Client: How can one small protein cover a surface that mixes greasy side chains, charges and exposed loop backbone? My target is pyrimidine 5'-nucleotidase from an Anaerolineae bacterium.

Target: MPIRYLLFDLDDTLYQRSAGVMAQIGRQIRHYIVETLGLAMDEADTLARRYHHDYGTSLQGLLANHQIDADKYLAFVHNFSLDMLAPNPALDDLLASLPVEKVIFTNADRAHAERVLQRLGIRRHFSQIIDVVAVDYVSKPNLPAYTGCLRLLNASADECVMIEDSGRNLQPAAALGMVTVLVDGAPDDRADYHIDTILELGPVIDAICADGACG

Starting 65-residue minibinder: GKVERTPEERERFAAFAREFFDLNRRRARLILANPPSYTEKQLALFREQIALADELEAQLAREMA

Consultant: Every structure and binding verdict here comes from computation, not measurement. Mutations are in the binder, and the contact partners named are the target's.

Client: Gly1's backbone hydrogen-bonds to Tyr193, and Asn34 grazes Ala64. Which binds more tightly, G1P/N34I or the start?

Consultant: The start, by prediction, so it remains the working design. Ile34 rests on Ala64 and Asn65, but Pro1 loses the hydrogen bond and binder Pro36 leaves Asn65 and His66. Either loss may matter.

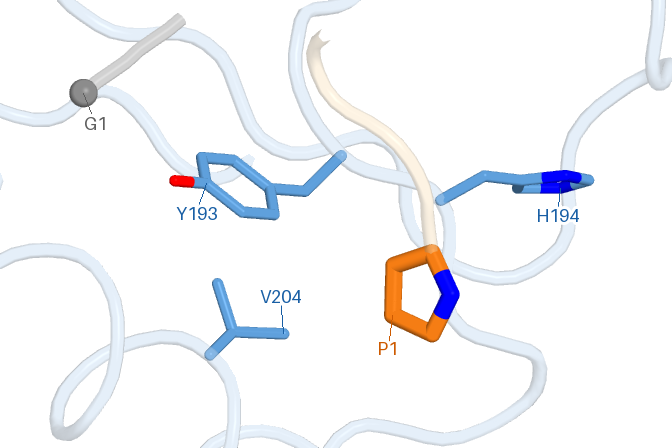
G1P near target Tyr193, with the old binder overlaid on the new pose: old residue gray, new orange, target blue. Each close-up shows one of several predicted models, with close polar atoms joined by dashes; the text follows the consensus of the predictions, so the two can differ.

Client: Ser37 hydrogen-bonds to the backbone of Leu63, His66 and Ile68, and Tyr38 to Gln60. Is S37I/Y38M harmful or helpful?

Consultant: Harmful, in the model. Ile37 meets His66 and Gln67, and Met38 keeps touching Leu63 and Ala64, but packing apparently cannot replace those bonds.

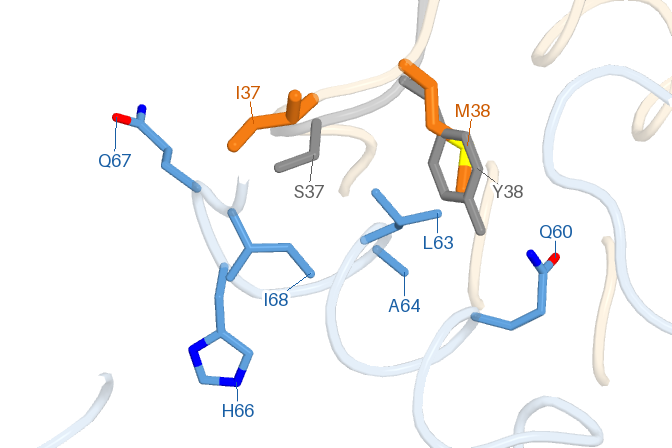
S37I/Y38M beside target Gln60, Leu63 and His66.

Client: Leu30 leans on Tyr55. Plainly, does L30P help or harm?

Consultant: It harms predicted binding. No reliable pose emerges; proline may distort this part of the first helix.

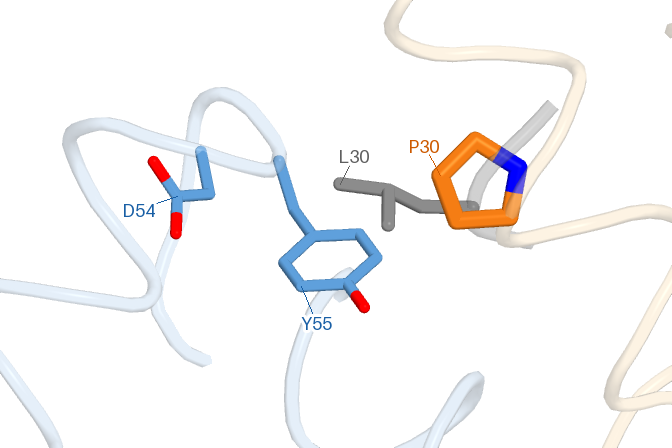
L30P beside target Asp54 and Tyr55.

Client: Lys2 lies against Asp192. How would K2H/L30F change the interaction?

Consultant: It is expected to weaken it. His2 only brushes Gly177 and Val179. Phe30 retains Tyr55, while binder Arg27 loses Gly56. Neither mutation can be blamed alone.

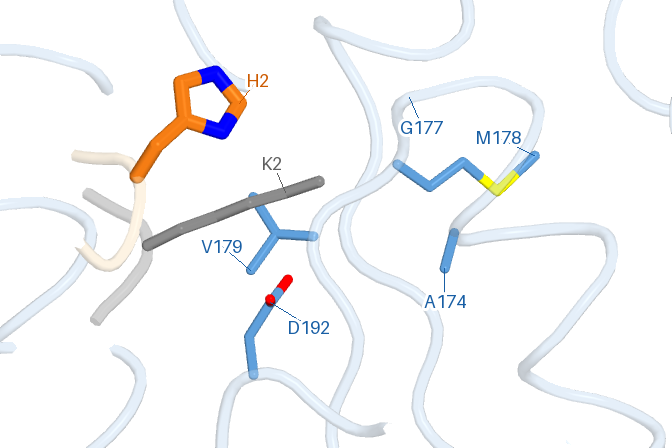
K2H near target Gly177, Val179 and Asp192.

Client: Arg5 forms a salt bridge with Asp192. Arg27 contacts His53 through Gly56, close to target Arg168. Which binds better, R5Y/R27M or the working design?

Consultant: R5Y/R27M is predicted to, and becomes the working design. Tyr5 hydrogen-bonds to His194 and the Ala191 backbone, while Met27 lies against Asp54, Tyr55 and Asn142. Removing a positive charge near Arg168 plausibly relieves repulsion, though either mutation could contribute.

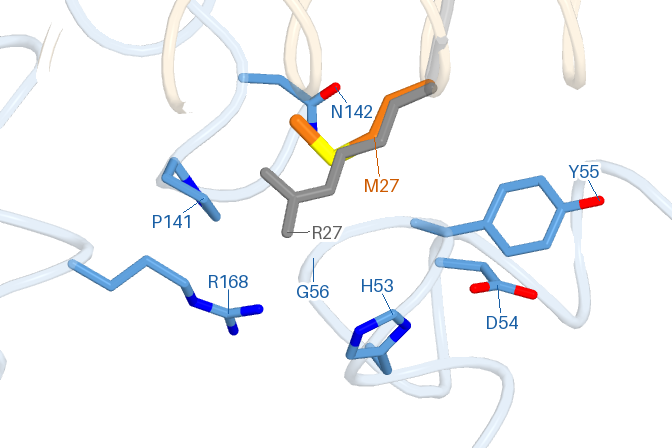
R27M among target Asp54, Tyr55, Asn142 and Arg168.

Client: M27Q/N34S replaces that methionine and Asn34, which skims Ala64 and Asn65. Helpful or harmful?

Consultant: Harmful, as computed. Gln27 bonds to the Asp54 backbone but leaves Asn142, and Ser34 finds no lasting partner. Binder Ser37 also loses its Leu63 backbone bond, perhaps loosening the loop.

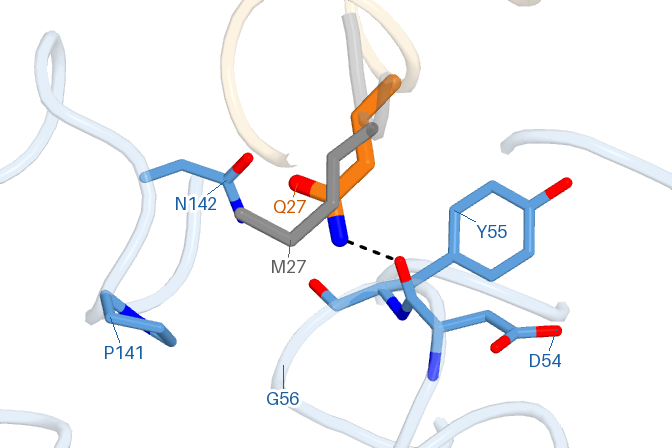
M27Q beside target Asp54, Tyr55 and Asn142.

Client: Gln42, in the second helix, hydrogen-bonds to the Asp136 backbone. Does Q42R help or harm?

Consultant: It harms modelled binding. Arg42 settles against Tyr137 without that bond, suggesting glutamine's reach fits better.

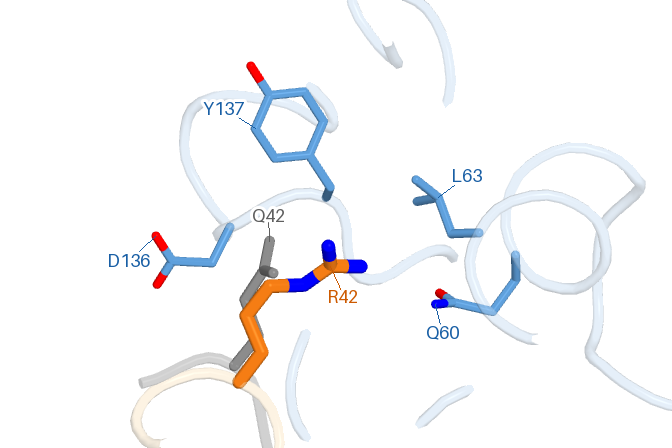
Q42R near target Asp136 and Tyr137.

Client: Phe20 covers Gln171 and Pro172, and Asn34 still skims Ala64 and Asn65. What would F20P/N34T do?

Consultant: Likely nothing to predicted binding, so it is not kept. Pro20 retains Gln171, Thr34 bonds to the Ala64 backbone, and binder Leu23 reaches Arg168. Such gains may offset the cost of a helical proline.

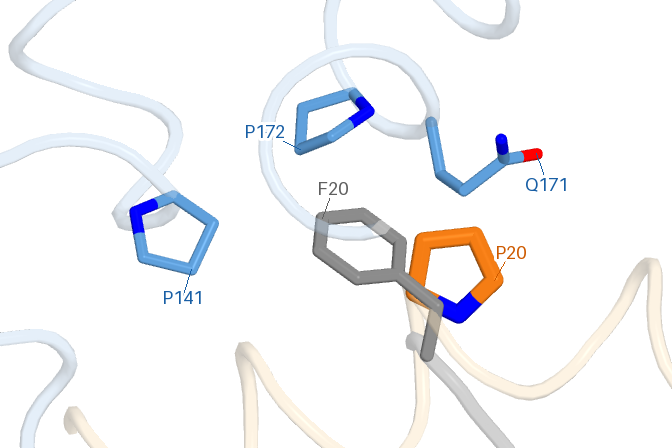
F20P beside target Gln171 and Pro172.

Client: Ser37 holds the target backbone around His66, and Gln49 hydrogen-bonds to Asn142. Which binds more tightly, S37M/Q49N or the working design?

Consultant: The working design, by prediction. Asn49 bonds to the Leu143 backbone instead. Met37 touches only Gln67, and binder Pro36 loses Ala64 through His66, so a loosened loop may be responsible.

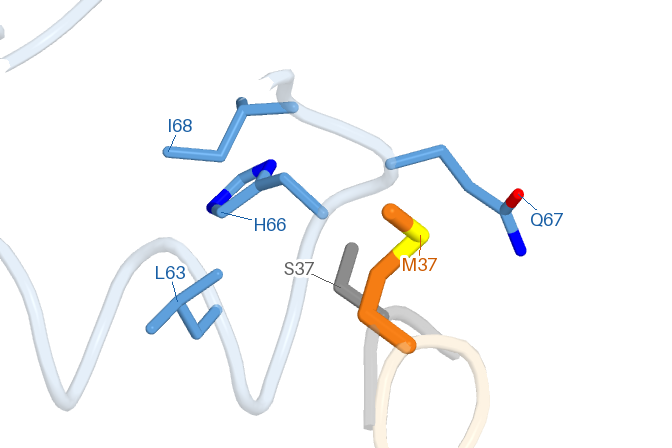
S37M near target Leu63, His66 and Gln67.

Client: Val3 pairs backbones with Asp192, and Met27 touches Asp54, Tyr55 and Asn142. Is V3I/M27H harmful or helpful?

Consultant: Roughly neutral in the model, so the working design stays. Ile3 keeps the pairing and reaches His194. His27 bonds to Asn142 and the backbone of His53, Asp54 and Gly56, perhaps only repaying the cost of shedding water.

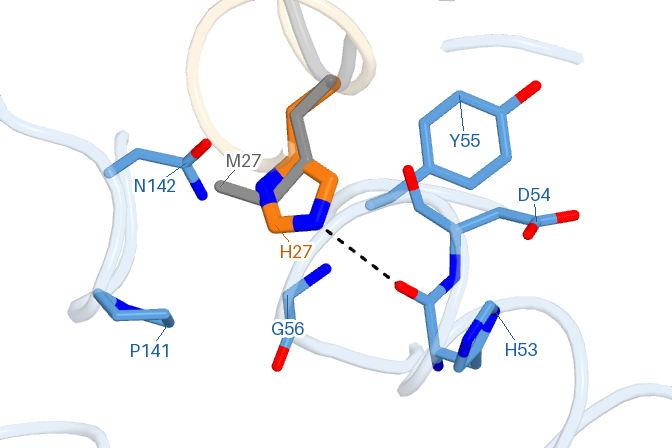
M27H among target His53, Asp54, Gly56 and Asn142.

Client: Tyr38 bonds to Gln60 and rests on Leu63 and Ala64, while binder Ala53 grazes Leu143. Does Y38K/A53Q help or harm?

Consultant: It harms predicted binding greatly. Without a trustworthy pose, contacts cannot explain why. Lysine may suit tyrosine's partly nonpolar patch poorly, but binder Gln53 could share the blame.

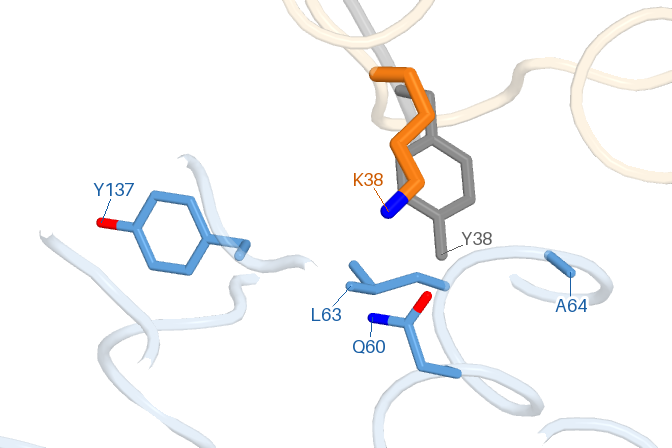
Y38K near target Gln60, Leu63 and Ala64.

Client: Phe20 sits on Gln171 and Pro172, and Pro36 on Ala64 through His66. How would F20M/P36G change the interaction?

Consultant: It is predicted to strengthen it greatly, giving a new working design. Met20 keeps the same partners. Gly36's backbone bonds to Ala64 and Gln67, and binder Asn34 now bonds to Asn65. Glycine's flexibility and backbone NH, which proline lacks, may improve the fit, although its effect is not isolated.

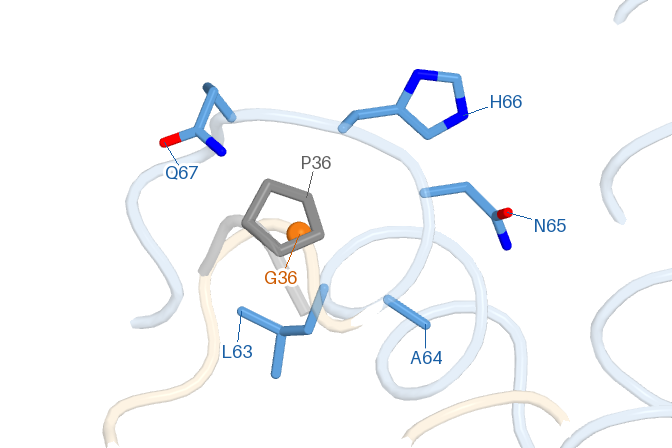
P36G beside target Ala64, Asn65 and Gln67.

Client: Val3 now has no stable partner. Which binds better, V3P or the working design?

Consultant: V3P, as computed, and it is carried forward. Pro3 nestles against Asp192 and Tyr193, and binder Gly1 pairs backbones with Ile208. Proline may steady the tail in a useful shape.

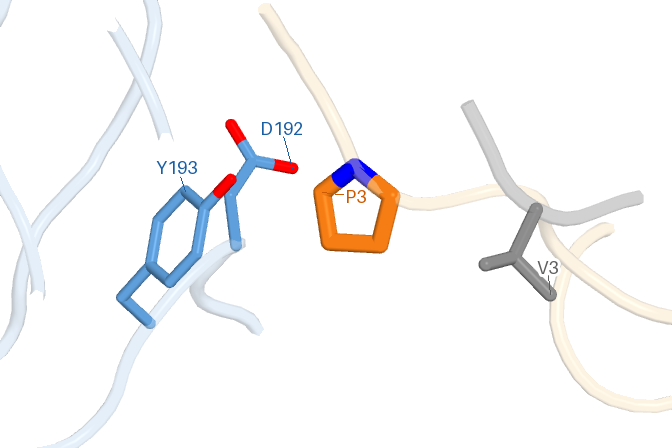
V3P beside target Asp192 and Tyr193, with the old binder overlaid on the new pose.

Client: Phe13, in the first helix, lies against Arg190. Is F13E harmful or helpful?

Consultant: Neither, by prediction, and it is not adopted. Glu13 scarcely reaches Arg190 despite their opposite charges. Binder Lys2 gains a salt bridge to Asp192, possibly balancing contacts lost by binder Arg12 and Phe16.

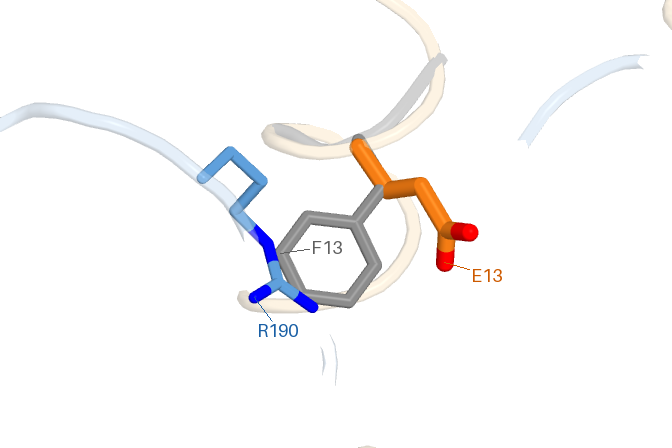
F13E beside target Arg190.

Client: Ile31 touches Tyr55, and Ser37 bonds to Leu63, His66 and Ile68. Does I31R/S37V help or harm?

Consultant: Neither, really, in the model, so the working design stands. Val37 trades those bonds for contact with Ala64 and Gln67. Arg31 bonds to Gln60, Asn142 and the Tyr55 backbone, which may compensate.

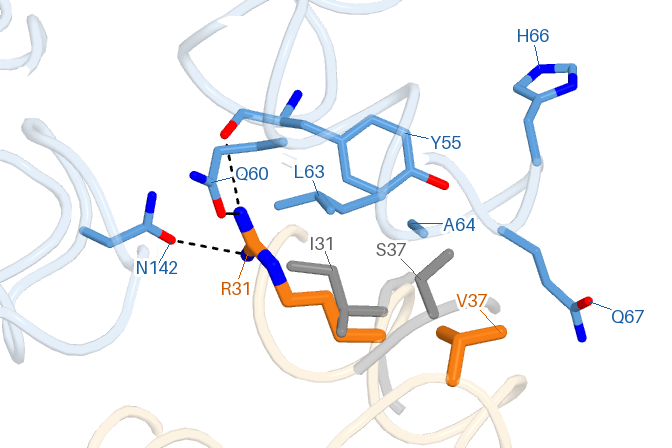
I31R/S37V among target Tyr55, Gln60, Ala64 and Gln67.

Client: Phe13 rests on Arg190, and Phe46 on Val138. How would F13A/F46V change the interaction?

Consultant: Predicted binding likely wouldn't change, and neither mutation is kept. Ala13 still meets Arg190. Val46 loses Val138, but binder Gln42 picks it up, suggesting neither ring is essential.

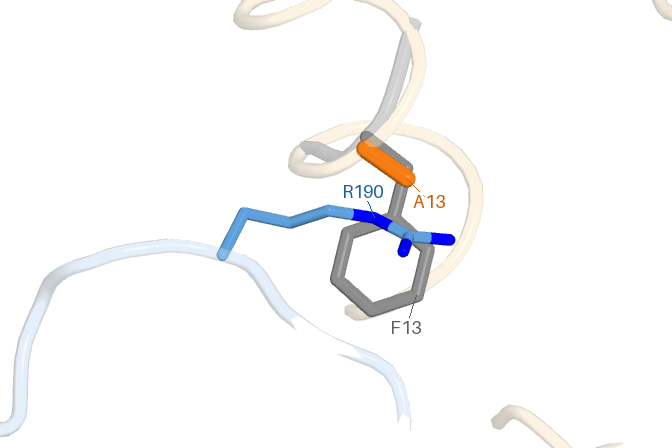
F13A beside target Arg190.

Client: Which design is best overall?

Consultant: V3P/R5Y/F20M/R27M/P36G, predicted to bind far better than the start, with a confidently modelled interface.

Its sequence: GKPEYTPEERERFAAFAREMFDLNRRMARLILANPGSYTEKQLALFREQIALADELEAQLAREMA

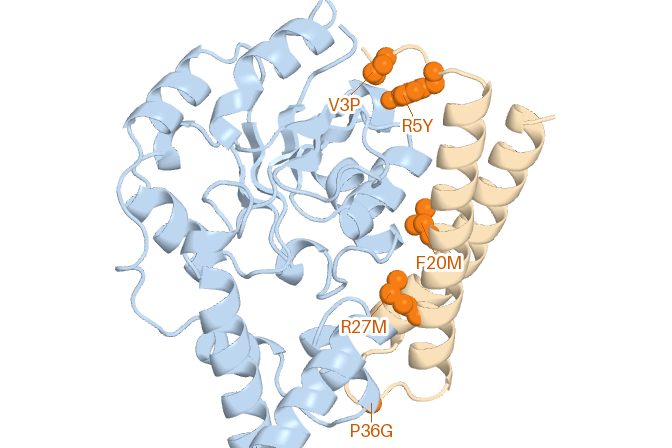
The final complex, target pale blue and binder pale orange, with side chains that differ from the start as orange spheres.

Client: So what does this target want?

Consultant: The predictions favor a binder loop that hydrogen-bonds along target Gln60 to Ile68, using glycine at 36, serine at 37 and tyrosine at 38. In the first helix they favor methionine at 20 against Gln171 and Pro172, and methionine or histidine at 27, reaching both Tyr55 and Asn142. The tail does best with Pro3 and Tyr5 at Asp192, and the second helix with Gln42 at Asp136. Most of these preferences come from paired mutations. Binder Asn24, Leu52 and Leu56 surround target Leu143, though no design tests them.

The predictions disfavor proline at 30, arginine at 42, probably positive charge at 27 or 38, and giving up the loop's hydrogen bonds without making others nearby.